The starting design is an antibody Fv that sits across two helices and a neighboring loop of a bacterial putative pre-16S rRNA nuclease. All structures here are predicted, and every outcome is computed from them rather than measured.

Target: MRILGIDYGDKKIGLAFGETSARVAVPLDVIRNEGAVTIEALIRRIQEEDIDQVVVGVPLPQGNHSSVQLEKTRDFIAMLAQIVSIPVVEEDESFTSVESVRLQQEFHAQADEDALAAMLIVQSYIDQL

Starting design: VH: QVQLQQSGPRLVRPSQTLSLTCAISGDPGEPGFIIWSWIRQSPSRGLEWLGRTLLFSGHYDDYAVSVKSRITVNPDTSRNQFTLQLNSVTPEDTALYYCARTDFFEVVSEEQSHYWGQGTLVTVSS VL: QSALTQPASVSGSPGQSITISCTGTSSEIGRTNLVSWYQQHPDKAPKVLLYEDSKRPSGVSSRFSGSKSGNTASLTISGLQAEDQADYHCSSKANNGETVFGGGTKLTVL

The predicted pose of the binder on its target:
């Protein structure tokens, strides 16, 4: 199963690729968040890479407060899920695991931090399968 | 005033192609994304989604599994139109056919506009 | 044929609140946020009351509210009025990309 991982931000969106049978997550690139243009770019990437599922990281709520970022991220998820034919799922951002630390060390100098964050989201999701 | 207007034949013979057109009139504004859909309604099946087209700088079509082998939808952005073709119809395709359109103005927005046509009753019989 | 489960009918008196349920699978409802609700008067096209589980389009009364728990979505109509007498449908865009409708619920206002 081919996975597109997304770290959603107001200005930048980090992308990662995952493959569930190989249990591999790798960082891709970072794109600017420019509204509709960005959604079009994601749709094309999904088609071109034969993506089977999208995984979007969500920030954990703190106490009884929802963050503005959580609400924006969930609005993005709902919009994307209405548009594409494949599942779009949430992944709670997890704390560091041994594999997450290893992957950050392996890719740190080679990838943008937003793309690394997307990679960790995908790896966390794959680890729970 | 924004309206969806449907046109097409109301009687189709078995094995022929059902063809319907939906057009939007009025000024819907400038949405970033548009979803056109075809839905049908019958006493035996209720409401049934047939397919949709997402319009952006390209297009992306989805079809219900039950009709996927027989259906084609065609957007015509130059005419603000959306066409359904359903091949090899049988009496089970007799239904009230609706087109629908959803307009999205912002990526992270609560605002959407929803439009439904008045419906076209299509009878499939010899 | 796949359909979301709704009660066939519900009734209420003017001023009461009523709730209509819509139940599916986790892939149809529980793992999505794309439930919509429609009002349909006789011989009319459906009208969108709610989308994305609970969002109201401009011009829809706040008497209509939506919620979801597990695999069951709910439409609540508060302050019931005679003009609320209609058929009510739910739909969801499932994880496989298909839109699935419920069988519909006839609301009678007594």
């Amino acid at each position: 199963m081919r996975i597109l991982g997304i770290d959603y931000g107001d200005k930048k969106i980090g992308l990662a690729f995952g493959e569930t049978s190989a249990r591999v997550a790798v960082p891709l690139d970072v794109i600017r968040n420019e509204g509709a243009v960005t959604i079009e770019a994601l749709i094309r990437r999904i088609q071109e890479e034969d993506i089977d599922q999208v995984v979007v990281g969500v920030p954990l709520p703190q106490g009884n407060h929802s963050s503005v970022q959580l609400e924006k991220t969930r609005d993005f998820i709902a919009m994307l899920a209405q548009i594409v034919s494949i599942p779009v799922v949430e992944e709670d951002e997890s704390f560091t695991s041994v594999e997450s630390v290893r992957l950050q060390q392996e890719f740190h100098a080679q990838a943008d931090e937003d793309a690394l964050a997307a990679m960790l989201i995908v790896q966390s999701y794959i680890d729970q399968l | 005033q924004v309206q969806l207007q449907q046109s097409g034949p109301r009687l189709v013979r078995p094995s022929q192609t059902l063809s319907l057109t939906c057009a939007i009139s009025g000024d819907p504004g400038e949405p970033g994304f548009i979803i056109w859909s075809w839905i049908r309604q019958s006493p035996s099946r209720g409401l049934e989604w047939l397919g949709r087209t997402l319009l952006f700088s390209g297009h992306y079509d989805d079809y219900a599994v039950s009709v996927k082998s027989r259906i084609t939808v065609n957007p015509d952005t130059s005419r603000n139109q959306f066409t359904l073709q359903l091949n090899s119809v049988t009496p089970e395709d007799t239904a009230l056919y609706y087109c629908a359109r959803t307009d999205f103005f912002e990526v992270v927005s609560e605002e959407q506009s929803h439009y439904w046509g008045q419906g076209t009753l299509v009878t499939v019989s010899s | 044929q796949s359909a979301l489960t709704q009660p066939a009918s519900v009734s209420g008196s003017p001023g009461q609140s009523i709730t209509i349920s819509c139940t599916g699978t986790s892939s149809e409802i529980g793992r999505t946020n794309l439930v919509s609700w429609y009002q349909q008067h006789p011989d009319k096209a459906p009208k969108v009351l709610l989308y994305e589980d609970s969002k109201r389009p401009s011009g829809v009364s706040s008497r209509f509210s939506g919620s979801k728990s597990g695999n069951t979505a709910s439409l609540t109509i508060s302050g019931l009025q005679a003009e609320d007498q209609a058929d009510y449908h739910c739909s969801s865009k499932a994880n496989n990309g298909e839109t699935v409708f419920g069988g519909g619920t006839k609301l009678t206002v007594l």

Numbering runs sequentially along each chain, without an antibody scheme. Heavy Phe33 and Phe104 cover a hydrophobic patch formed by target Ile39, Met79 and Ile83. Light Lys93 hydrogen-bonds to the target backbone where one helix ends, light Glu52 hydrogen-bonds to target Gln82, and light Lys55 forms a salt bridge with target Asp75.

## Candidate 1: heavy S109G

Heavy Ser109, in CDR-H3, has no consistent contact with the target. Changing it to glycine brings a large predicted gain, and S109G is carried forward.

The glycine only grazes target Asp75, but contacts change elsewhere. Heavy Glu106 gains a backbone-to-backbone hydrogen bond with target Ala36, and heavy Phe33 reaches target Ile43. Heavy Val107 leaves target Gly35 and Ile39, and light Lys93 stops packing against target Gln82. Glycine allows backbone angles that other residues resist, so it probably lets the loop settle into a better fit.

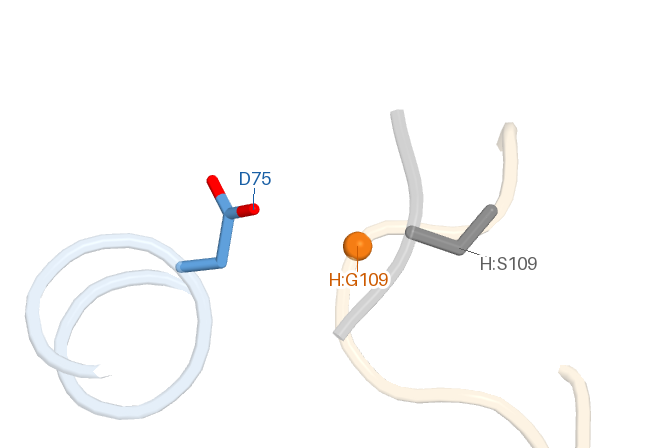
Heavy S109G beside target Asp75, with the old side chain in gray, the new one in orange and target residues in blue. In every panel, a dashed line is a polar contact in that particular model; the discussion ignores those that don't recur across predictions.

## Candidate 2: heavy G32A and Y60L

Heavy Gly32 in CDR-H1 makes no lasting contact, while heavy Tyr60 in CDR-H2 rests against target Ser85. With alanine and leucine in their places, the candidate ranks better than the best design so far, and both changes are kept.

Heavy Ala32 brushes target Ala36, and heavy Leu60 lies against target Gln47. In CDR-H3, heavy Val108 gains contact with target Gly35, and heavy Gln112 hydrogen-bonds to target Gln82. Alanine may steady its loop, or leucine may fit the helix more easily, but their contributions cannot be separated.

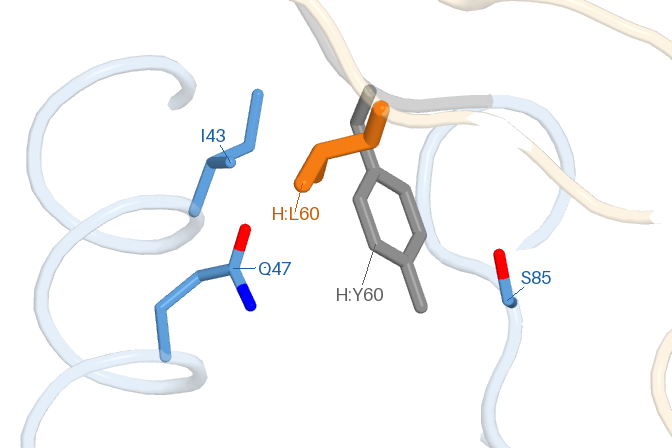
Heavy Y60L with target Ile43, Gln47 and Ser85.

## Candidate 3: heavy R52L and F56I

Both changes fall in CDR-H2, where heavy Arg52 hydrogen-bonds to the backbone of target Gln82 and Ile83, and heavy Phe56 covers target Glu40 and Ile43. The pair is predicted to impair binding and is dropped.

Heavy Leu52 has no stable contact, and heavy Ile56 retains only target Glu40. Heavy Phe33 also loses target Glu40, Ile43 and Ile83, although heavy Leu60 and Val107 gain some packing. Lost hydrogen bonds, a less well covered hydrophobic patch, or both could be responsible.

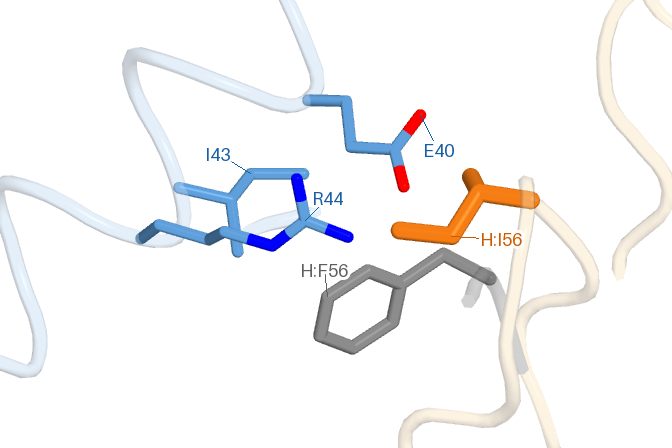
Heavy F56I with target Glu40, Ile43 and Arg44.

## Candidate 4: heavy L60H and light K93F

Heavy Leu60 touches target Gln47, and light Lys93 in CDR-L3 bonds to the backbone of target Ala81, Gln82 and Val84. With histidine and phenylalanine substituted, the candidate is expected to be a far weaker binder. Neither change is kept.

The antibody shifts on the target. Heavy His60 hydrogen-bonds to target Ser85 and light Phe93 leans on target Gln82, while the bonds from heavy Ser57 to target Arg44 and heavy Glu106 to target Ala36 disappear. Lysine's positive amino group suits the exposed carbonyls at a helix end, and a phenyl ring cannot replace its hydrogen bonds. That is a plausible cause, though the histidine may contribute.

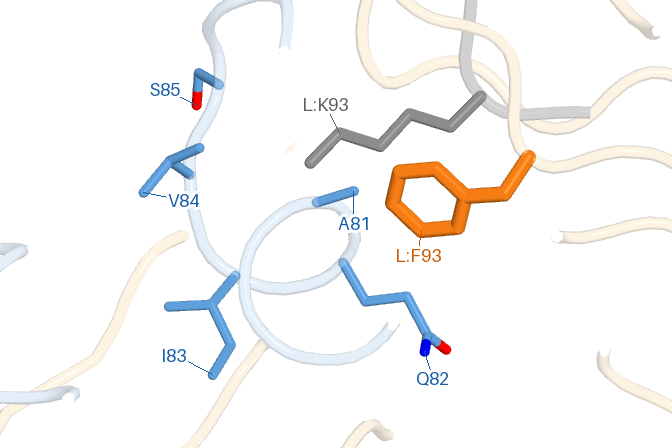
Light K93F with the target stretch from Ala81 to Ser85.

## Candidate 5: light T32V

Light Thr32 in CDR-L1 contacts target Ile77, Val88 and Glu90, and hydrogen-bonds to the backbone of that valine. T32V ranks about level with the best design so far, so threonine stays.

Light Val32 packs against target Val88 and Val89 without the hydrogen bond, and light Asn95 loses target Pro87. Either these lost contacts add little or the new packing offsets them.

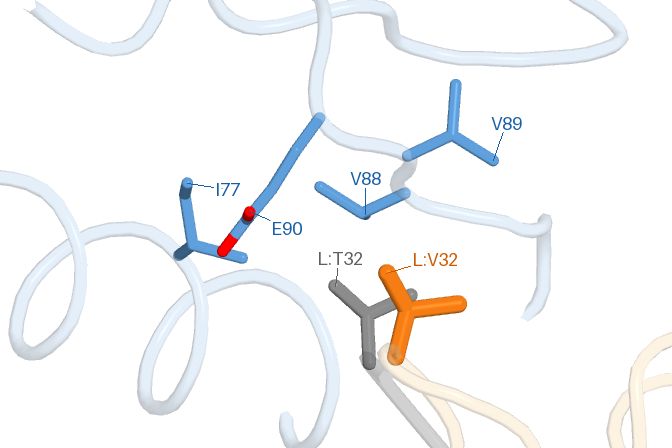
Light T32V with target Ile77, Val88, Val89 and Glu90.

## Candidate 6: heavy V108F

Heavy Val108 in CDR-H3 nestles among target Gly35, Asp75, Phe76 and Met79. Enlarging it to phenylalanine leaves predicted binding essentially unchanged, and the change is set aside.

The ring keeps those neighbors and also reaches target Tyr8 and Ile39. There appears to be room for more bulk, but valine may already supply the packing that matters.

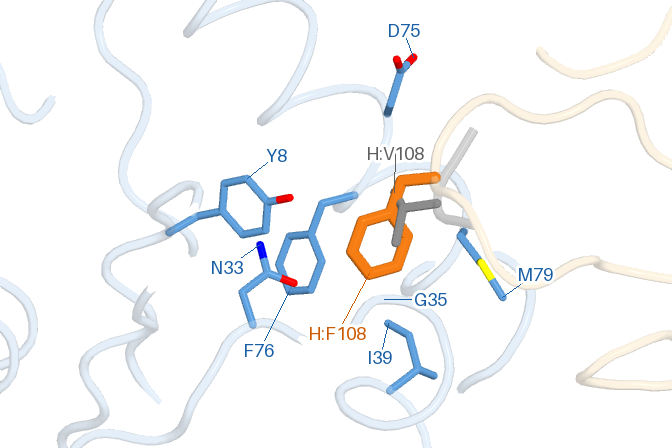
Heavy V108F with target Tyr8, Gly35, Ile39, Asp75, Phe76 and Met79.

## Candidate 7: heavy L60I and light R31A

Heavy Leu60 meets target Gln47. Light Arg31 in CDR-L1 forms a salt bridge with target Glu90 but also sits near the positive target Arg74. With isoleucine and alanine, the candidate is about as likely to bind, by the model, and is not adopted.

Heavy Ile60 preserves the leucine's contact, while light Ala31 no longer engages the target. Losing an attraction and a repulsion together may roughly cancel.

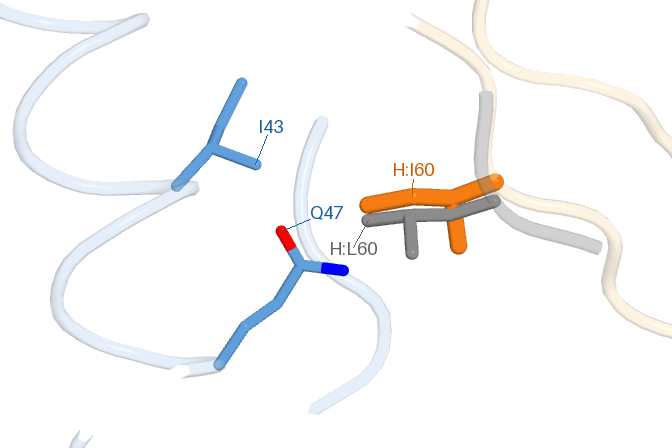
Heavy L60I with target Ile43 and Gln47.

## Candidate 8: heavy F104L

In CDR-H3, heavy Phe104 lies over target Met79, Gln82 and Ile83. Leucine yields no clear predicted gain or loss, so phenylalanine remains.

Heavy Leu104 covers the same residues, suggesting that this hydrophobic contact does not require a ring. Elsewhere, heavy Ile35 meets target Gln82, light Glu52 loses its hydrogen bond to that residue, and light Asn33 gains one to target Glu90.

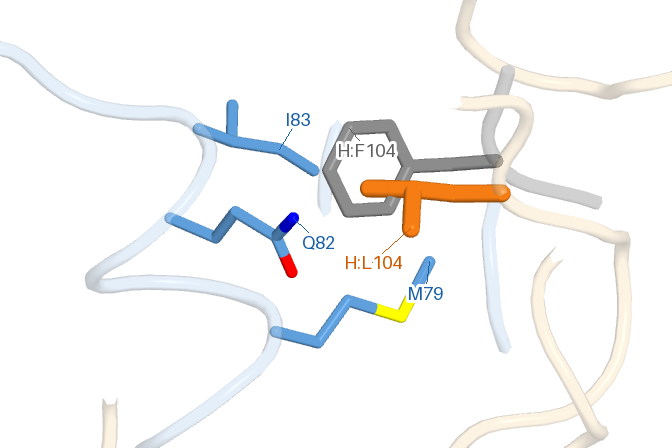
Heavy F104L with target Met79, Gln82 and Ile83.

## Candidate 9: light T32R

Arginine now replaces light Thr32, which sits against target Ile77, Val88 and Glu90. The ranking hardly moves, and the change is not retained.

Light Arg32 packs only against target Val89. As with valine, the backbone hydrogen bond goes, and light Asn95 leaves target Pro87. Similar outcomes for such different side chains suggest a tolerant edge of the interface.

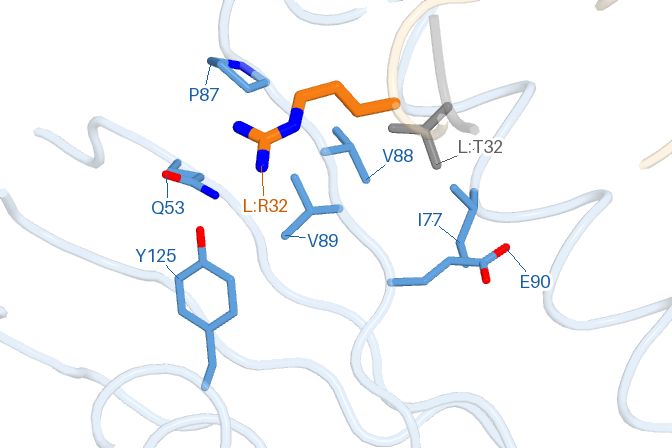
Light T32R with target Ile77, Pro87, Val88, Val89 and Glu90.

## Candidate 10: light N95P

Light Asn95 in CDR-L3 rests on target Pro87. The proline variant is expected to bind about as well as the best design so far, which stands.

Light Pro95 only skims target Ser85 and Pro87. This supports the inference that close packing here contributes little.

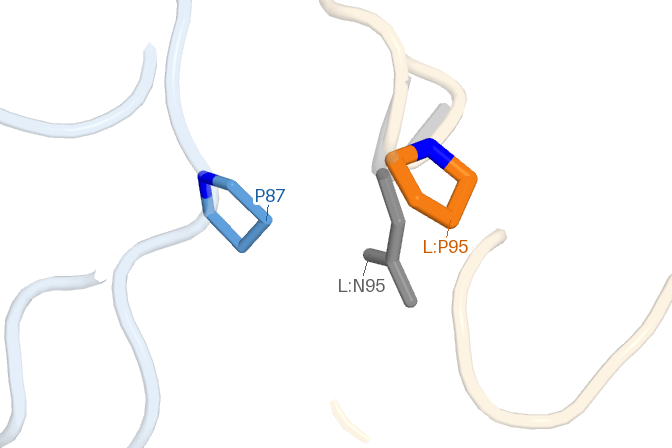
Light N95P with target Pro87.

## Candidate 11: heavy L60T

Heavy Leu60, against target Gln47, becomes a smaller, more polar threonine. Predicted binding is much the same, and leucine is kept.

Heavy Thr60 makes only glancing contact with target Gln47. Since leucine, isoleucine and threonine all serve, snug packing at this spot seems unnecessary.

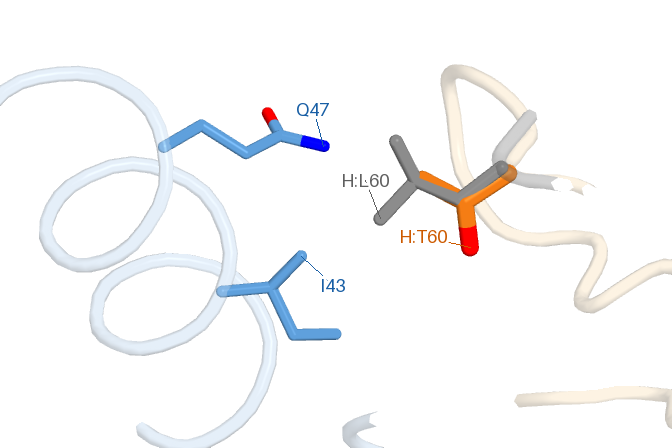
Heavy L60T with target Ile43 and Gln47.

## Candidate 12: light R31N

Asparagine replaces light Arg31, the partner of target Glu90 and neighbor of target Arg74. This candidate ranks worse, so arginine stays.

Light Asn31 has no persistent target contact. The missing salt bridge is an incomplete explanation, because alanine also removes it with no evident cost, albeit alongside heavy L60I. The contacts do not account for the difference.

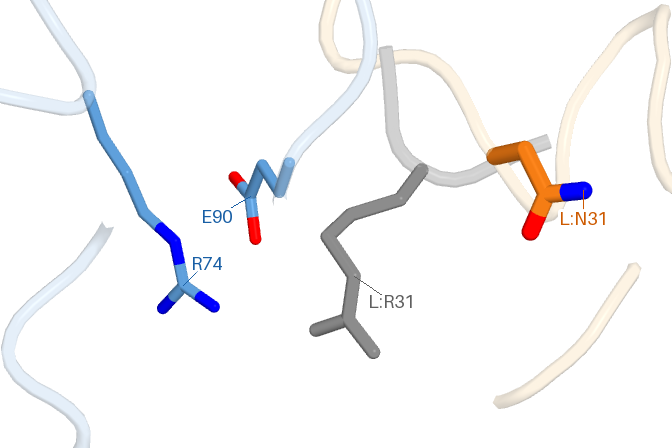
Light R31N with target Arg74 and Glu90.

## Candidate 13: heavy S57E and L60T

In CDR-H2, heavy Ser57 hydrogen-bonds to target Glu40 and Arg44, and heavy Leu60 contacts target Gln47. Glutamate and threonine together are predicted neither to improve nor to impair binding, and are not carried forward.

Heavy Glu57 lies against target Glu40 without serine's hydrogen bonds, and heavy Thr60 again just reaches target Gln47. Those bonds appear dispensable, and nearby target Arg44 may soften the repulsion between the glutamates.

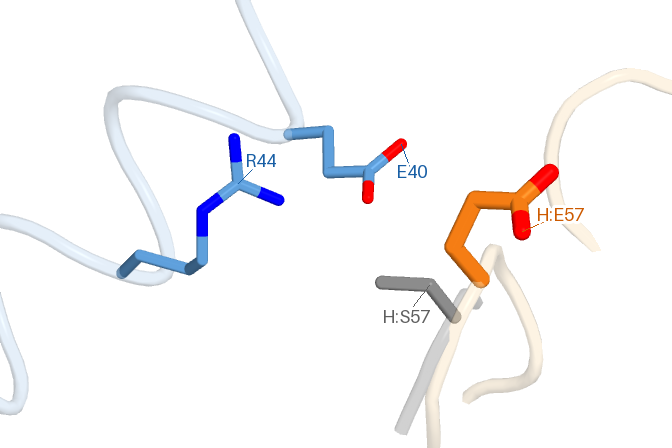
Heavy S57E with target Glu40 and Arg44.

## Candidate 14: light L34I and G97S

Light Leu34 in CDR-L1 touches target Ala78 and Gln82, while light Gly97 in CDR-L3 grazes target Ser85. With isoleucine and serine, the candidate ranks about the same, and neither change is adopted.

Light Ile34 holds the same contacts, light Ser97 packs against target Ser85, and light Asn95 loses target Pro87. This looks like a conservative swap combined with an even trade of peripheral contacts.

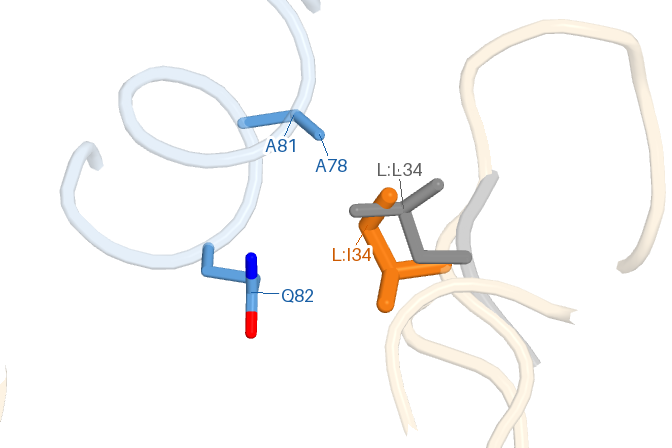
Light L34I with target Ala78, Ala81 and Gln82.

## The best design and what the target wants

Candidate 2, carrying heavy G32A, Y60L and S109G, is the best design overall. It ranks far better than the start, and its interface is predicted with confidence.

Final design: VH: QVQLQQSGPRLVRPSQTLSLTCAISGDPGEPAFIIWSWIRQSPSRGLEWLGRTLLFSGHLDDYAVSVKSRITVNPDTSRNQFTLQLNSVTPEDTALYYCARTDFFEVVGEEQSHYWGQGTLVTVSS VL: QSALTQPASVSGSPGQSITISCTGTSSEIGRTNLVSWYQQHPDKAPKVLLYEDSKRPSGVSSRFSGSKSGNTASLTISGLQAEDQADYHCSSKANNGETVFGGGTKLTVL

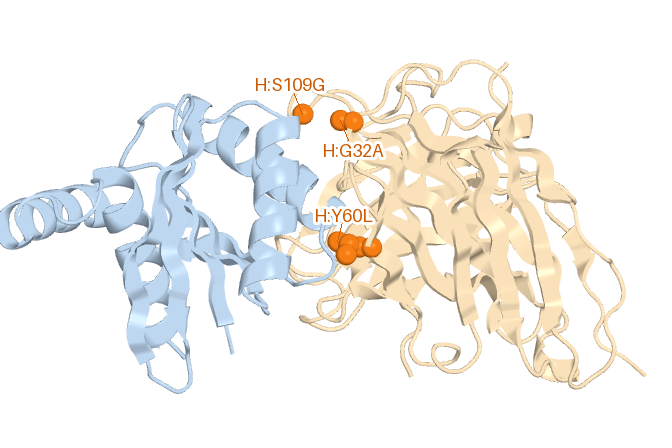
The final complex, with the target in pale blue, the binder in pale orange and side chains that differ from the start as orange spheres.

The predictions favor hydrophobic cover over target Ile39, Ile43, Phe76, Met79 and Ile83, supplied by heavy Phe33, Leu54, Phe56, Phe104 and Val108. Leucine also serves at heavy 104, and phenylalanine at heavy 108. They favor glycine at heavy 109, probably for the loop shape it permits, and alanine at heavy 32 together with leucine, isoleucine or threonine at heavy 60.

They also favor keeping the positive hydrogen-bond donors heavy Arg52 and light Lys93 against the target backbone from Ala81 to Val84. Hydrophobic replacements there are best avoided, though each is seen only alongside another change. Asparagine at light 31 is disfavored too. Light 32, light 95 and heavy 57 appear more permissive, so the predictions leave room to vary these edges while the hydrophobic patch stays covered and the helix end stays hydrogen-bonded.